Target, the ATP-cone domain of the transcriptional repressor NrdR from Pelotomaculum thermopropionicum: LIVVKKDGRREAFHRQKLLQGLIKACQKRPVSTEKLEAIVDGIERELRQTMEPEIKSQYIGELVMERLRKLDEVAYVRFASVYREFRDAES

Starting antibody Fv: VH: QVQLQESGPGLVKPSQTLSLTCSFSGFSLSASDMEVGWIRQPSGKGLEWLAHIYRDDSKYYNPSLKSRLTISKDTSKNQVSLKITSVTAADTAVYFCARARFPIDGYDSWGQGTLVTVSS VL: DIQMTQSTSSLSASVGDRVTITCRASQSIYEVLNWYQQKPGKAVKLLIYWANNLHSGVPSRFSGSGSGTDYTLTISSLQQEDFATYFCQQDLSQALTFGQGTKLEIK

Here is the predicted structure of the unmutated complex.
């Protein structure tokens, strides 16, 4: 599974990289790491079920924000602030 | 140039309520990313985390002390307060307030601490 | 609760020594670990956050490492001003916990 960055760069999907991003957003929040691992697994499963050989990094970010918004508002705001800065640098 | 300063009573009698205030200068408590914690240290002992308050007014407490602790903030005074009810000699300690903010999240600015002694 | 253990409570060393302080968590903390320095009469200072990130203004002789449950703070060449008590702290859960502290003393 290949992730296409906004600038056209390609990298393999790394489960651990996604998990670390979620952990950082959820520091000190009432969200267990077990739940975050389940979210990562669910996102990975969804991406593979599309049968697409390449996935845009923006789409992964949207899936993360959708789940975080339902999970914890502070974590969502934290992730969204970093995500917007990352998007601006890529655009 | 963020500075935190603890203010407390110095001496408190057993069974009373201990009230502490943390005042901030060089930063506004209404800022979107600011979080505050309280930590204490009995003489010759380690650090014990007490409570944390978030920008959205979410509050979390040390589970062993939760029934006796109340943290609150007053943005108009740029202050955070901690109350501890029913104090005993075991609550004698230096009390610190400290700031955290994303993305560092560790307590990156601490007050100097204020000693509170519980004695009859 | 996640327990943080600093098995060494006191450590003697000389100026110029390389010093390593260890910290163990009761469960994996995913590198969400901070190191603090405390000196009498001074404000507590954050040294390292997220296991290996040097906080602004901290001398480069300080470094952190580790993963899973085992973490270390290293001072590559001990200076006079480094004699202090060092605390690790997990920042993963809502119930934040500190290690017991390791006091670094002049030999």
């Amino acid at each position: 599974l290949i992730v296409v960055k906004k600038d056209g760069r390609r990298e393999a999907f790394h489960r651990q990289k996604l998990l670390q991003g979620l952990i950082k957003a959820c520091q000190k929040r009432p969200v267990s790491t077990e739940k975050l691992e389940a979210i990562v697994d669910g996102i990975e499963r969804e991406l593979r079920q599309t049968m697409e050989p390449e996935i845009k990094s923006q789409y992964i970010g949207e899936l993360v924000m959708e789940r975080l918004r339902k999970l914890d508002e502070v974590a969502y705001v934290r992730f969204a602030s970093v995500y917007r800065e990352f998007r601006d640098a890529e655009s | 140039q963020v500075q935190l300063q603890e203010s407390g009573p110095g001496l408190v009698k057993p069974s009373q309520t201990l009230s502490l205030t943390c005042s901030f200068s060089g930063f506004s408590l209404s800022a979107s990313d600011m979080e505050v914690g309280w930590i204490r240290q009995p003489s010759g002992k380690g650090l014990e985390w007490l409570a944390h308050i978030y920008r959205d007014d979410s509050k979390y407490y040390n589970p062993s002390l939760k029934s006796r602790l109340t943290i609150s903030k007053d943005t108009s005074k740029n202050q955070v307060s901690l109350k501890i009810t029913s104090v005993t000699a075991a609550d004698t300690a230096v009390y610190f307030c400290a700031r955290a903010r994303f993305p560092i999240d560790g307590y990156d600015s601490w007050g100097q601490g204020t000693l509170v002694t519980v004695s009859s | 609760d996640i327990q943080m253990t600093q098995s060494t409570s006191s450590l003697s060393a000389s100026v110029g020594d390389r010093v390593t302080i260890t910290c163990r968590a009761s469960q994996s903390i995913y590198e969400v670990l901070n190191w603090y320095q405390q000196k009498p009469g001074k404000a507590v200072k954050l040294l390292i956050y997220w296991a290996n990130n040097l906080h602004s203004g901290v001398p480069s002789r300080f470094s952190g490492s580790g993963s899973g449950t085992d973490y270390t703070l290293t001072i590559s060449s001990l200076q006079q001003e480094d004699f202090a008590t060092y605390f690790c702290q997990q920042d993963l859960s809502q119930a934040l916990t500190f290690g017991q502290g390791t006091k670094l003393e002049i030999k």

The site centres on a target loop, Gln27 to Pro30, flanked by helices carrying Lys24, Thr33, Arg78 and Val82. Numbering is sequential along each chain, and antibody residues are labelled heavy-chain or light-chain. All structures and binding outcomes here are computed, with no affinity measurements behind them.

The first mutant is heavy-chain Y60W + F102I. The tyrosine rests on target Arg29 and Pro30, the phenylalanine on Lys24, Arg78 and Val82. Our model estimates that binding is about unchanged, so the start remains the template, the best design so far. The tryptophan makes no steady contact, while isoleucine keeps Arg78 and Val82, which may suffice here.

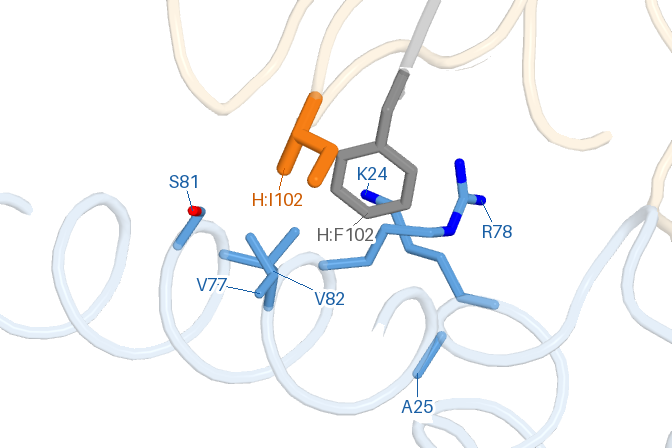
Heavy-chain F102I, old side chain gray and new orange, with target Lys24, Arg78 and Val82 in blue. Each close-up shows one of several predicted models, with close polar atoms joined by dashes; the text follows the consensus of the predictions, so the two can differ.

Light-chain L92W + L96W replaces two leucines: the first touches target Thr33 and hydrogen-bonds to Lys28 backbone to backbone, and the second lies against Lys28. This mutant is predicted to fall far short of the template. It cannot be placed confidently, perhaps because two indoles crowd the loop.

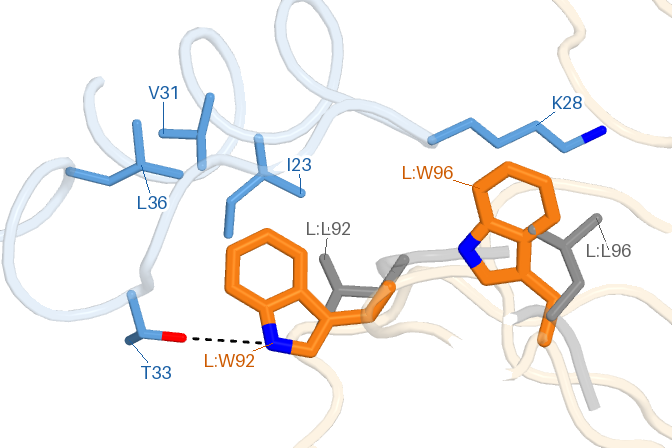
Light-chain L92W + L96W near target Lys28 and Thr33.

Heavy-chain S58D + F102D changes a serine grazing target Arg29 and the ring on Lys24, Arg78 and Val82. Swapped into the template, the pair severely impairs predicted binding. No reliable pose emerges; losing nonpolar packing is a plausible cause.

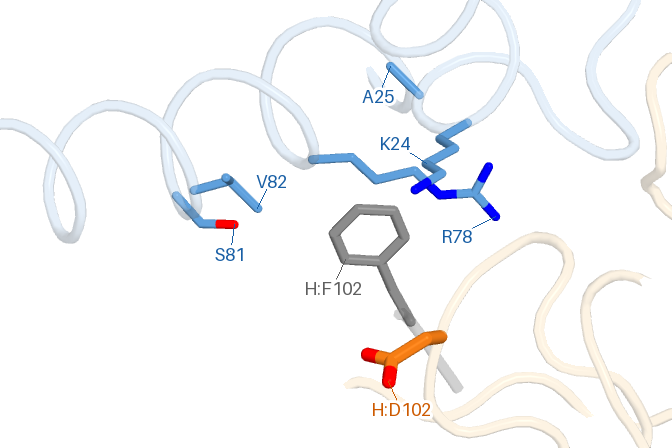
Heavy-chain F102D, laid onto the earlier pose, near target Lys24, Arg78 and Val82.

Light-chain L96E replaces a leucine lying against target Lys28. Our model estimates that it boosts binding, and it becomes the template. Glutamate keeps the contact and adds a salt bridge to the lysine, the likely source of the gain.

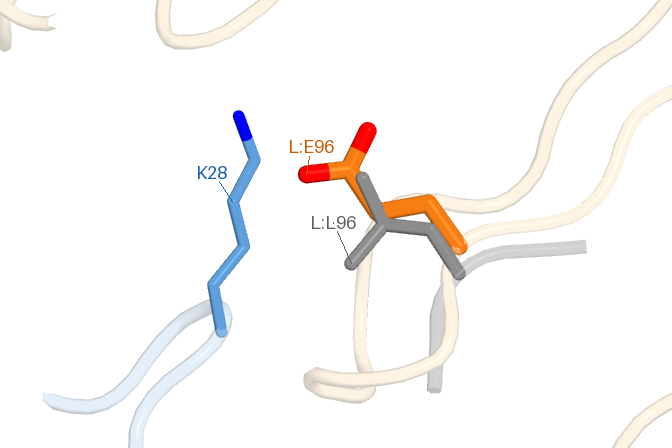
Light-chain L96E beside target Lys28.

Next is heavy-chain D105G + light-chain Q94D. The aspartate touches target Gln27, makes a backbone hydrogen bond to Lys28 and pairs with Arg78; the glutamine covers Arg29 and Pro30. This mutant is predicted to outperform the template, and both replacements carry forward. Glycine only brushes Gln27, and the new aspartate keeps the glutamine's contacts. Heavy-chain Ser58 gains a hydrogen bond to target Arg29, and heavy-chain Phe102 reaches target Ala25. Such resettling may outweigh the lost salt bridge, but neither replacement can be credited alone.

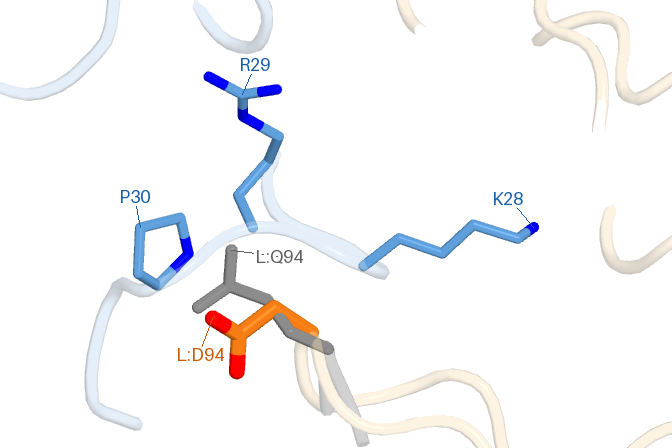
Light-chain Q94D near target Lys28, Arg29 and Pro30.

Heavy-chain G106T + light-chain L92Q alters a glycine skimming target Gln27 and Lys28, and the leucine meeting Lys28 and Thr33. In the template, the pair sharply weakens modelled binding. The pose is uncertain; threonine may lack room, or glutamine may pack poorly.

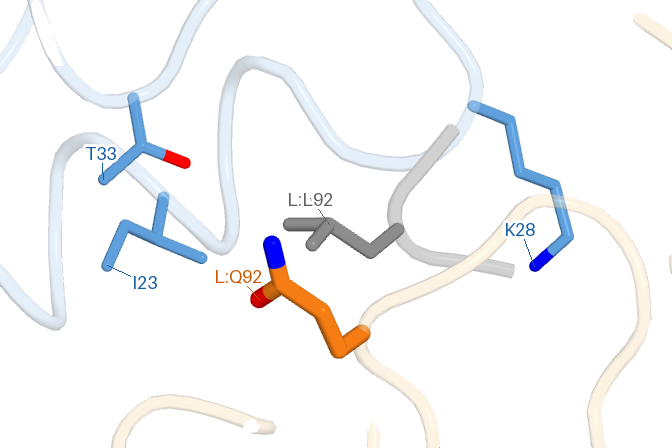
Light-chain L92Q near target Ile23, Lys28 and Thr33.

Heavy-chain Y54D + F102D replaces two rings. The tyrosine hydrogen-bonds to the target Lys28 backbone and touches Lys28, Arg29 and Val74; the phenylalanine covers Lys24, Ala25, Arg78 and Val82. Our model estimates diminished binding. Both aspartates make only glancing contacts, suggesting that charge cannot substitute for the combined packing, even on this basic surface.

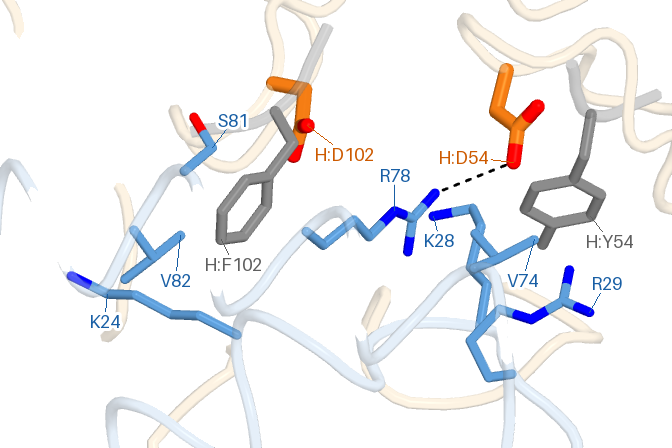
Heavy-chain Y54D + F102D near target Arg29, Val74, Arg78 and Val82.

Heavy-chain F102R + light-chain D94F changes that same phenylalanine and the aspartate on target Arg29 and Pro30. The mutant is predicted to underperform the template badly. Arginine hydrogen-bonds to target Gln27 and the Lys24 backbone but loses Val82 and approaches Arg78, probably incurring repulsion. The new light-chain ring touches Lys28 instead of Arg29 and Pro30.

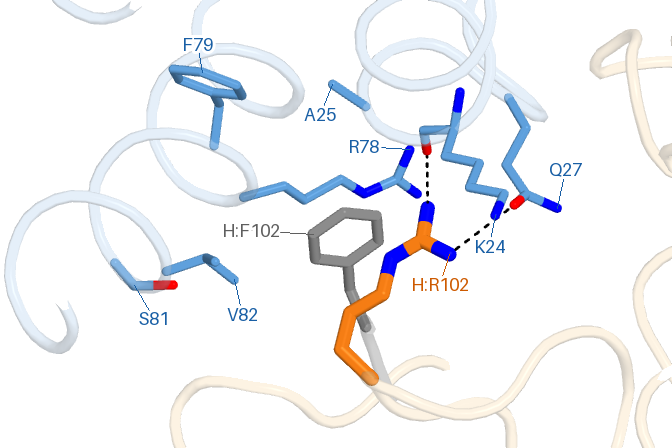
Heavy-chain F102R near target Lys24, Gln27 and Arg78.

Heavy-chain F102D + light-chain L92F replaces the ring over target Arg78 and Val82 and the leucine by Lys28 and Thr33. Introduced into the template, they greatly impair computed binding. Without a trustworthy pose, lost packing and added bulk both remain possible causes.

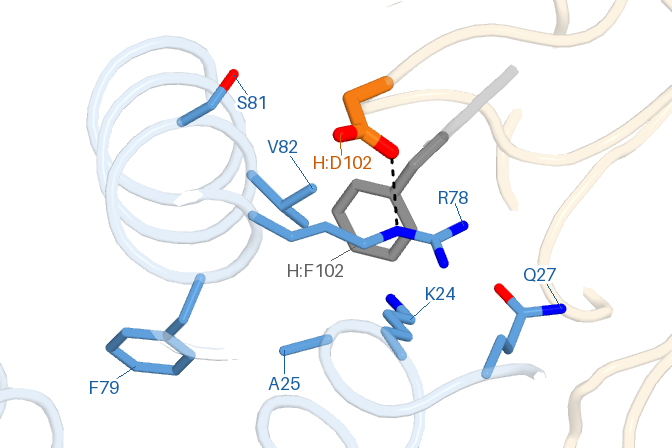
Heavy-chain F102D near target Lys24, Ala25 and Arg78.

Heavy-chain D56L + F102D changes the same ring and an aspartate close to the like-charged target Glu73. Our model estimates a large loss of binding. No dependable pose results, and any relief of repulsion apparently fails to compensate.

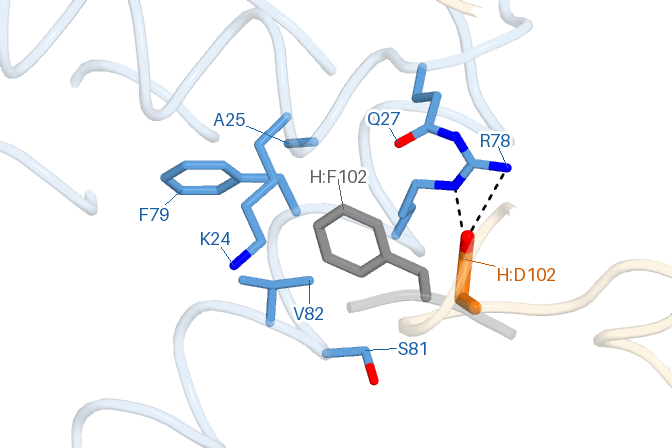
Heavy-chain F102D near target Arg78, Phe79 and Val82.

Heavy-chain F102L alone replaces the ring spanning target Lys24, Ala25, Arg78 and Val82. This mutant is predicted to bind far less well than the template. Leucine retains only Arg78 and Val82, so the ring's reach seems important. The earlier isoleucine had similar contacts without a penalty, though in another template and with a second replacement; the contacts do not explain the difference.

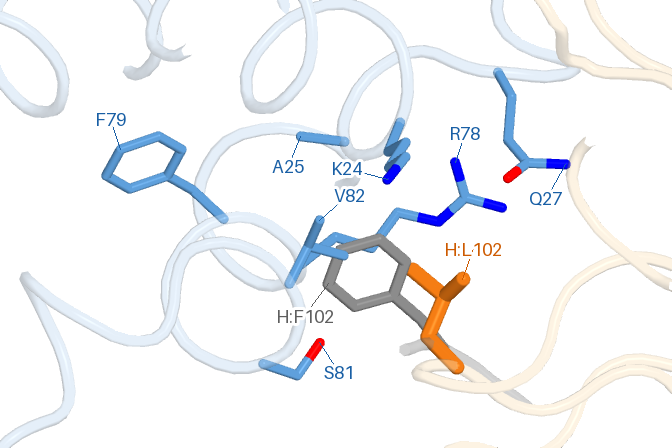
Heavy-chain F102L near target Lys24, Ala25, Arg78 and Val82.

Heavy-chain D56F + light-chain D91H replaces the aspartate near target Glu73 and another that holds Lys28 by a salt bridge and a backbone hydrogen bond. Placed in the template, the pair strongly reduces expected binding. The pose is unresolved; histidine may fit poorly beside the lysine.

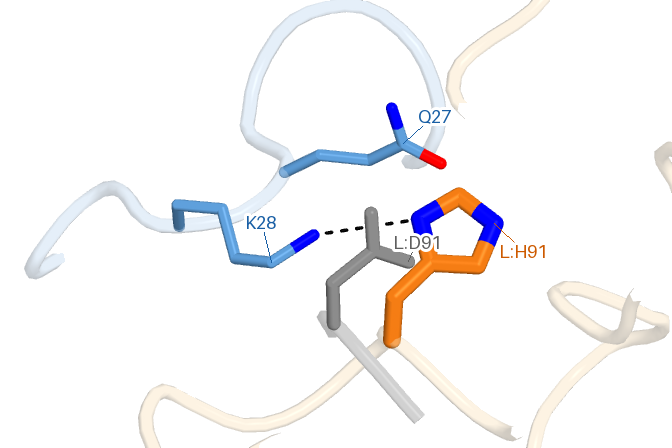
Light-chain D91H beside target Gln27 and Lys28.

Light-chain D91S changes only the aspartate paired with target Lys28. Our model estimates much weaker binding. No convincing pose forms, possibly because serine offers the lysine neither charge nor much packing surface.

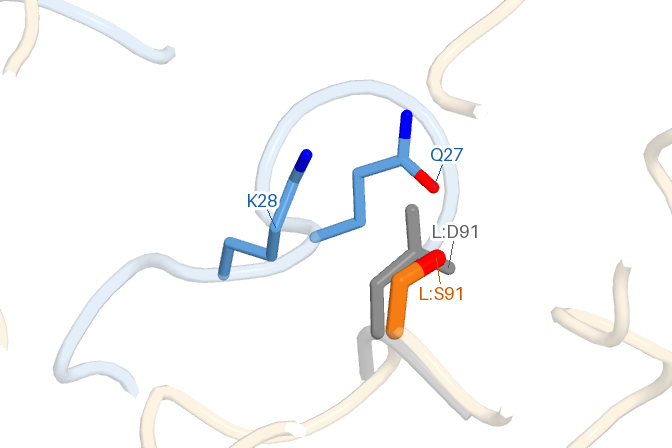
Light-chain D91S beside target Gln27 and Lys28.

Heavy-chain Y54D alone replaces the tyrosine on target Lys28, Arg29 and Val74. The mutant roughly matches the template in predicted binding and is not kept. Aspartate forms a salt bridge with target Arg78 while heavy-chain Glu35 loses its own, apparently part of an even trade. This points to F102D as the costly half of heavy-chain Y54D + F102D.

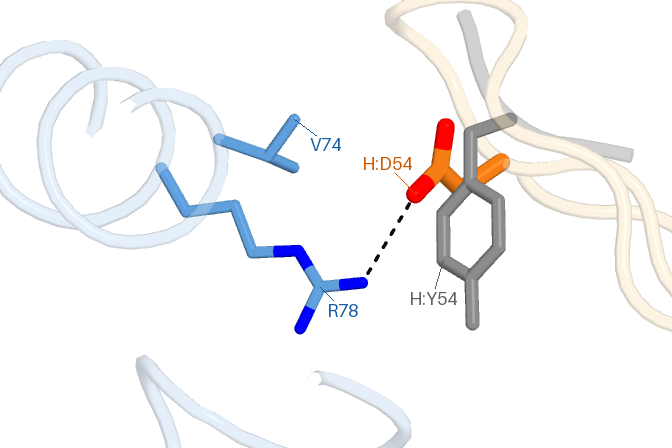
Heavy-chain Y54D near target Val74 and Arg78, with the old binder laid onto the new pose.

Light-chain Y30F alters a tyrosine that lies on target Ile23 and Thr33, hydrogen-bonds to Glu37 and makes a backbone hydrogen bond to Gln20. Swapped into the template, it severely impairs predicted binding. The ring keeps its packing but both hydrogen bonds vanish, suggesting that the hydroxyl helps anchor this edge of the interface.

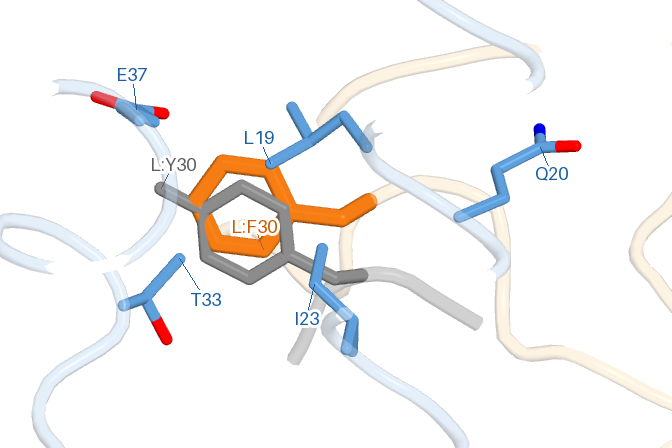
Light-chain Y30F near target Gln20, Ile23, Thr33 and Glu37.

Light-chain D91T + D94Q replaces the aspartate paired with target Lys28 and restores the starting glutamine at the position touching Arg29 and Pro30. Our model estimates improved binding, and this becomes the template. Threonine keeps the packing and backbone bond with Lys28 and hydrogen-bonds to Gln27, while glutamine touches Lys28, Arg29 and Pro30. Light-chain Glu96 regains a salt bridge to target Lys28 that the previous template lacks, plausibly covering for the removed charge. Threonine's methyl may supply packing that serine cannot, though neither replacement is isolated.

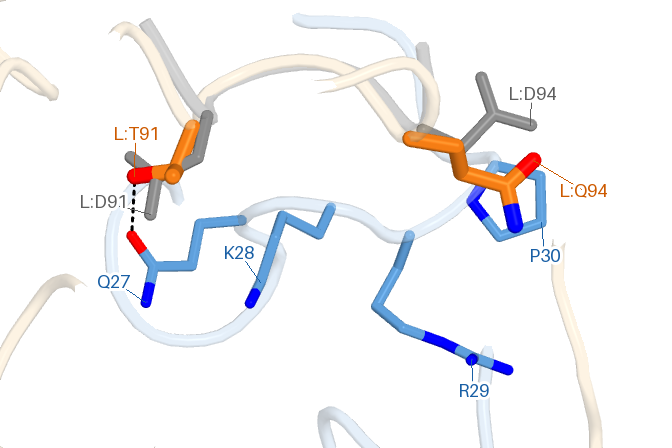
Light-chain D91T + D94Q along target Gln27 to Pro30.

Heavy-chain Y54D + G106V replaces the tyrosine on target Lys28, Arg29 and Val74 and a glycine with no stable contact. This mutant is predicted to trail the template by a wide margin. The pose shifts, neither new residue holds the target, and light-chain Thr91 loses its bond to target Gln27. Since Y54D is tolerated in the previous template, valine's bulk or backbone restriction is the likelier cause.

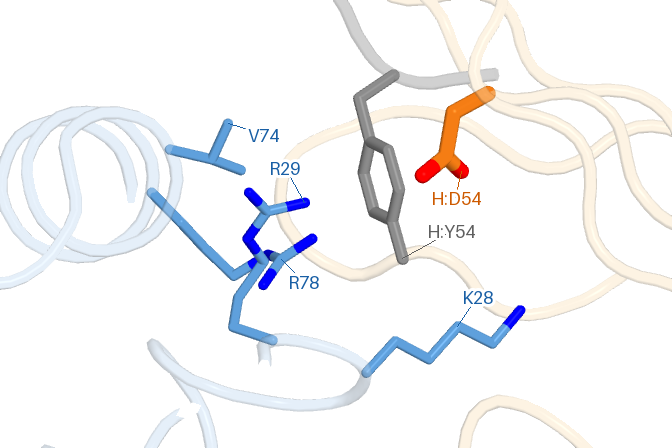
Heavy-chain Y54D near target Lys28, Arg29, Val74 and Arg78.

The best design carries heavy-chain D105G and light-chain D91T + L96E. It has a confidently modelled interface and is predicted to bind far better than the start.

Its sequence: VH: QVQLQESGPGLVKPSQTLSLTCSFSGFSLSASDMEVGWIRQPSGKGLEWLAHIYRDDSKYYNPSLKSRLTISKDTSKNQVSLKITSVTAADTAVYFCARARFPIGGYDSWGQGTLVTVSS VL: DIQMTQSTSSLSASVGDRVTITCRASQSIYEVLNWYQQKPGKAVKLLIYWANNLHSGVPSRFSGSGSGTDYTLTISSLQQEDFATYFCQQTLSQAETFGQGTKLEIK

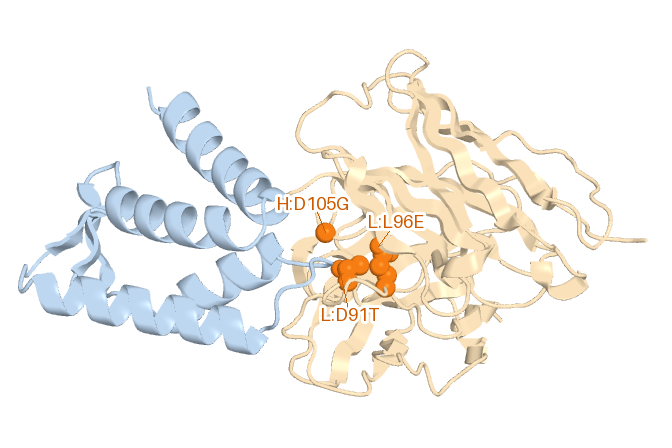
The final complex, target pale blue and binder pale orange, with side chains that differ from the start as orange spheres.

The predictions favor a binder that surrounds target Lys28, with an acid at light-chain 96, backbone hydrogen bonds from light-chain 91 and 92, and light-chain Thr91 together with Gln94 spanning the loop. They favor phenylalanine at heavy-chain 102 across target Lys24, Ala25, Arg78 and Val82, and tyrosine at light-chain 30, although its bond to target Glu37 is absent from the final model. Heavy-chain Glu35 pairs with target Arg78 and light-chain Trp50 holds target Gln27, but neither is varied. Heavy-chain 54 and 60 appear more forgiving.

The predictions disfavor charge or leucine at heavy-chain 102, phenylalanine at light-chain 30 and serine at light-chain 91. On the evidence of paired replacements only, they also disfavor enlarging heavy-chain Gly106 or replacing light-chain Leu92. Although the site is basic, added acid seems to help most where it reaches a partner while preserving the packing.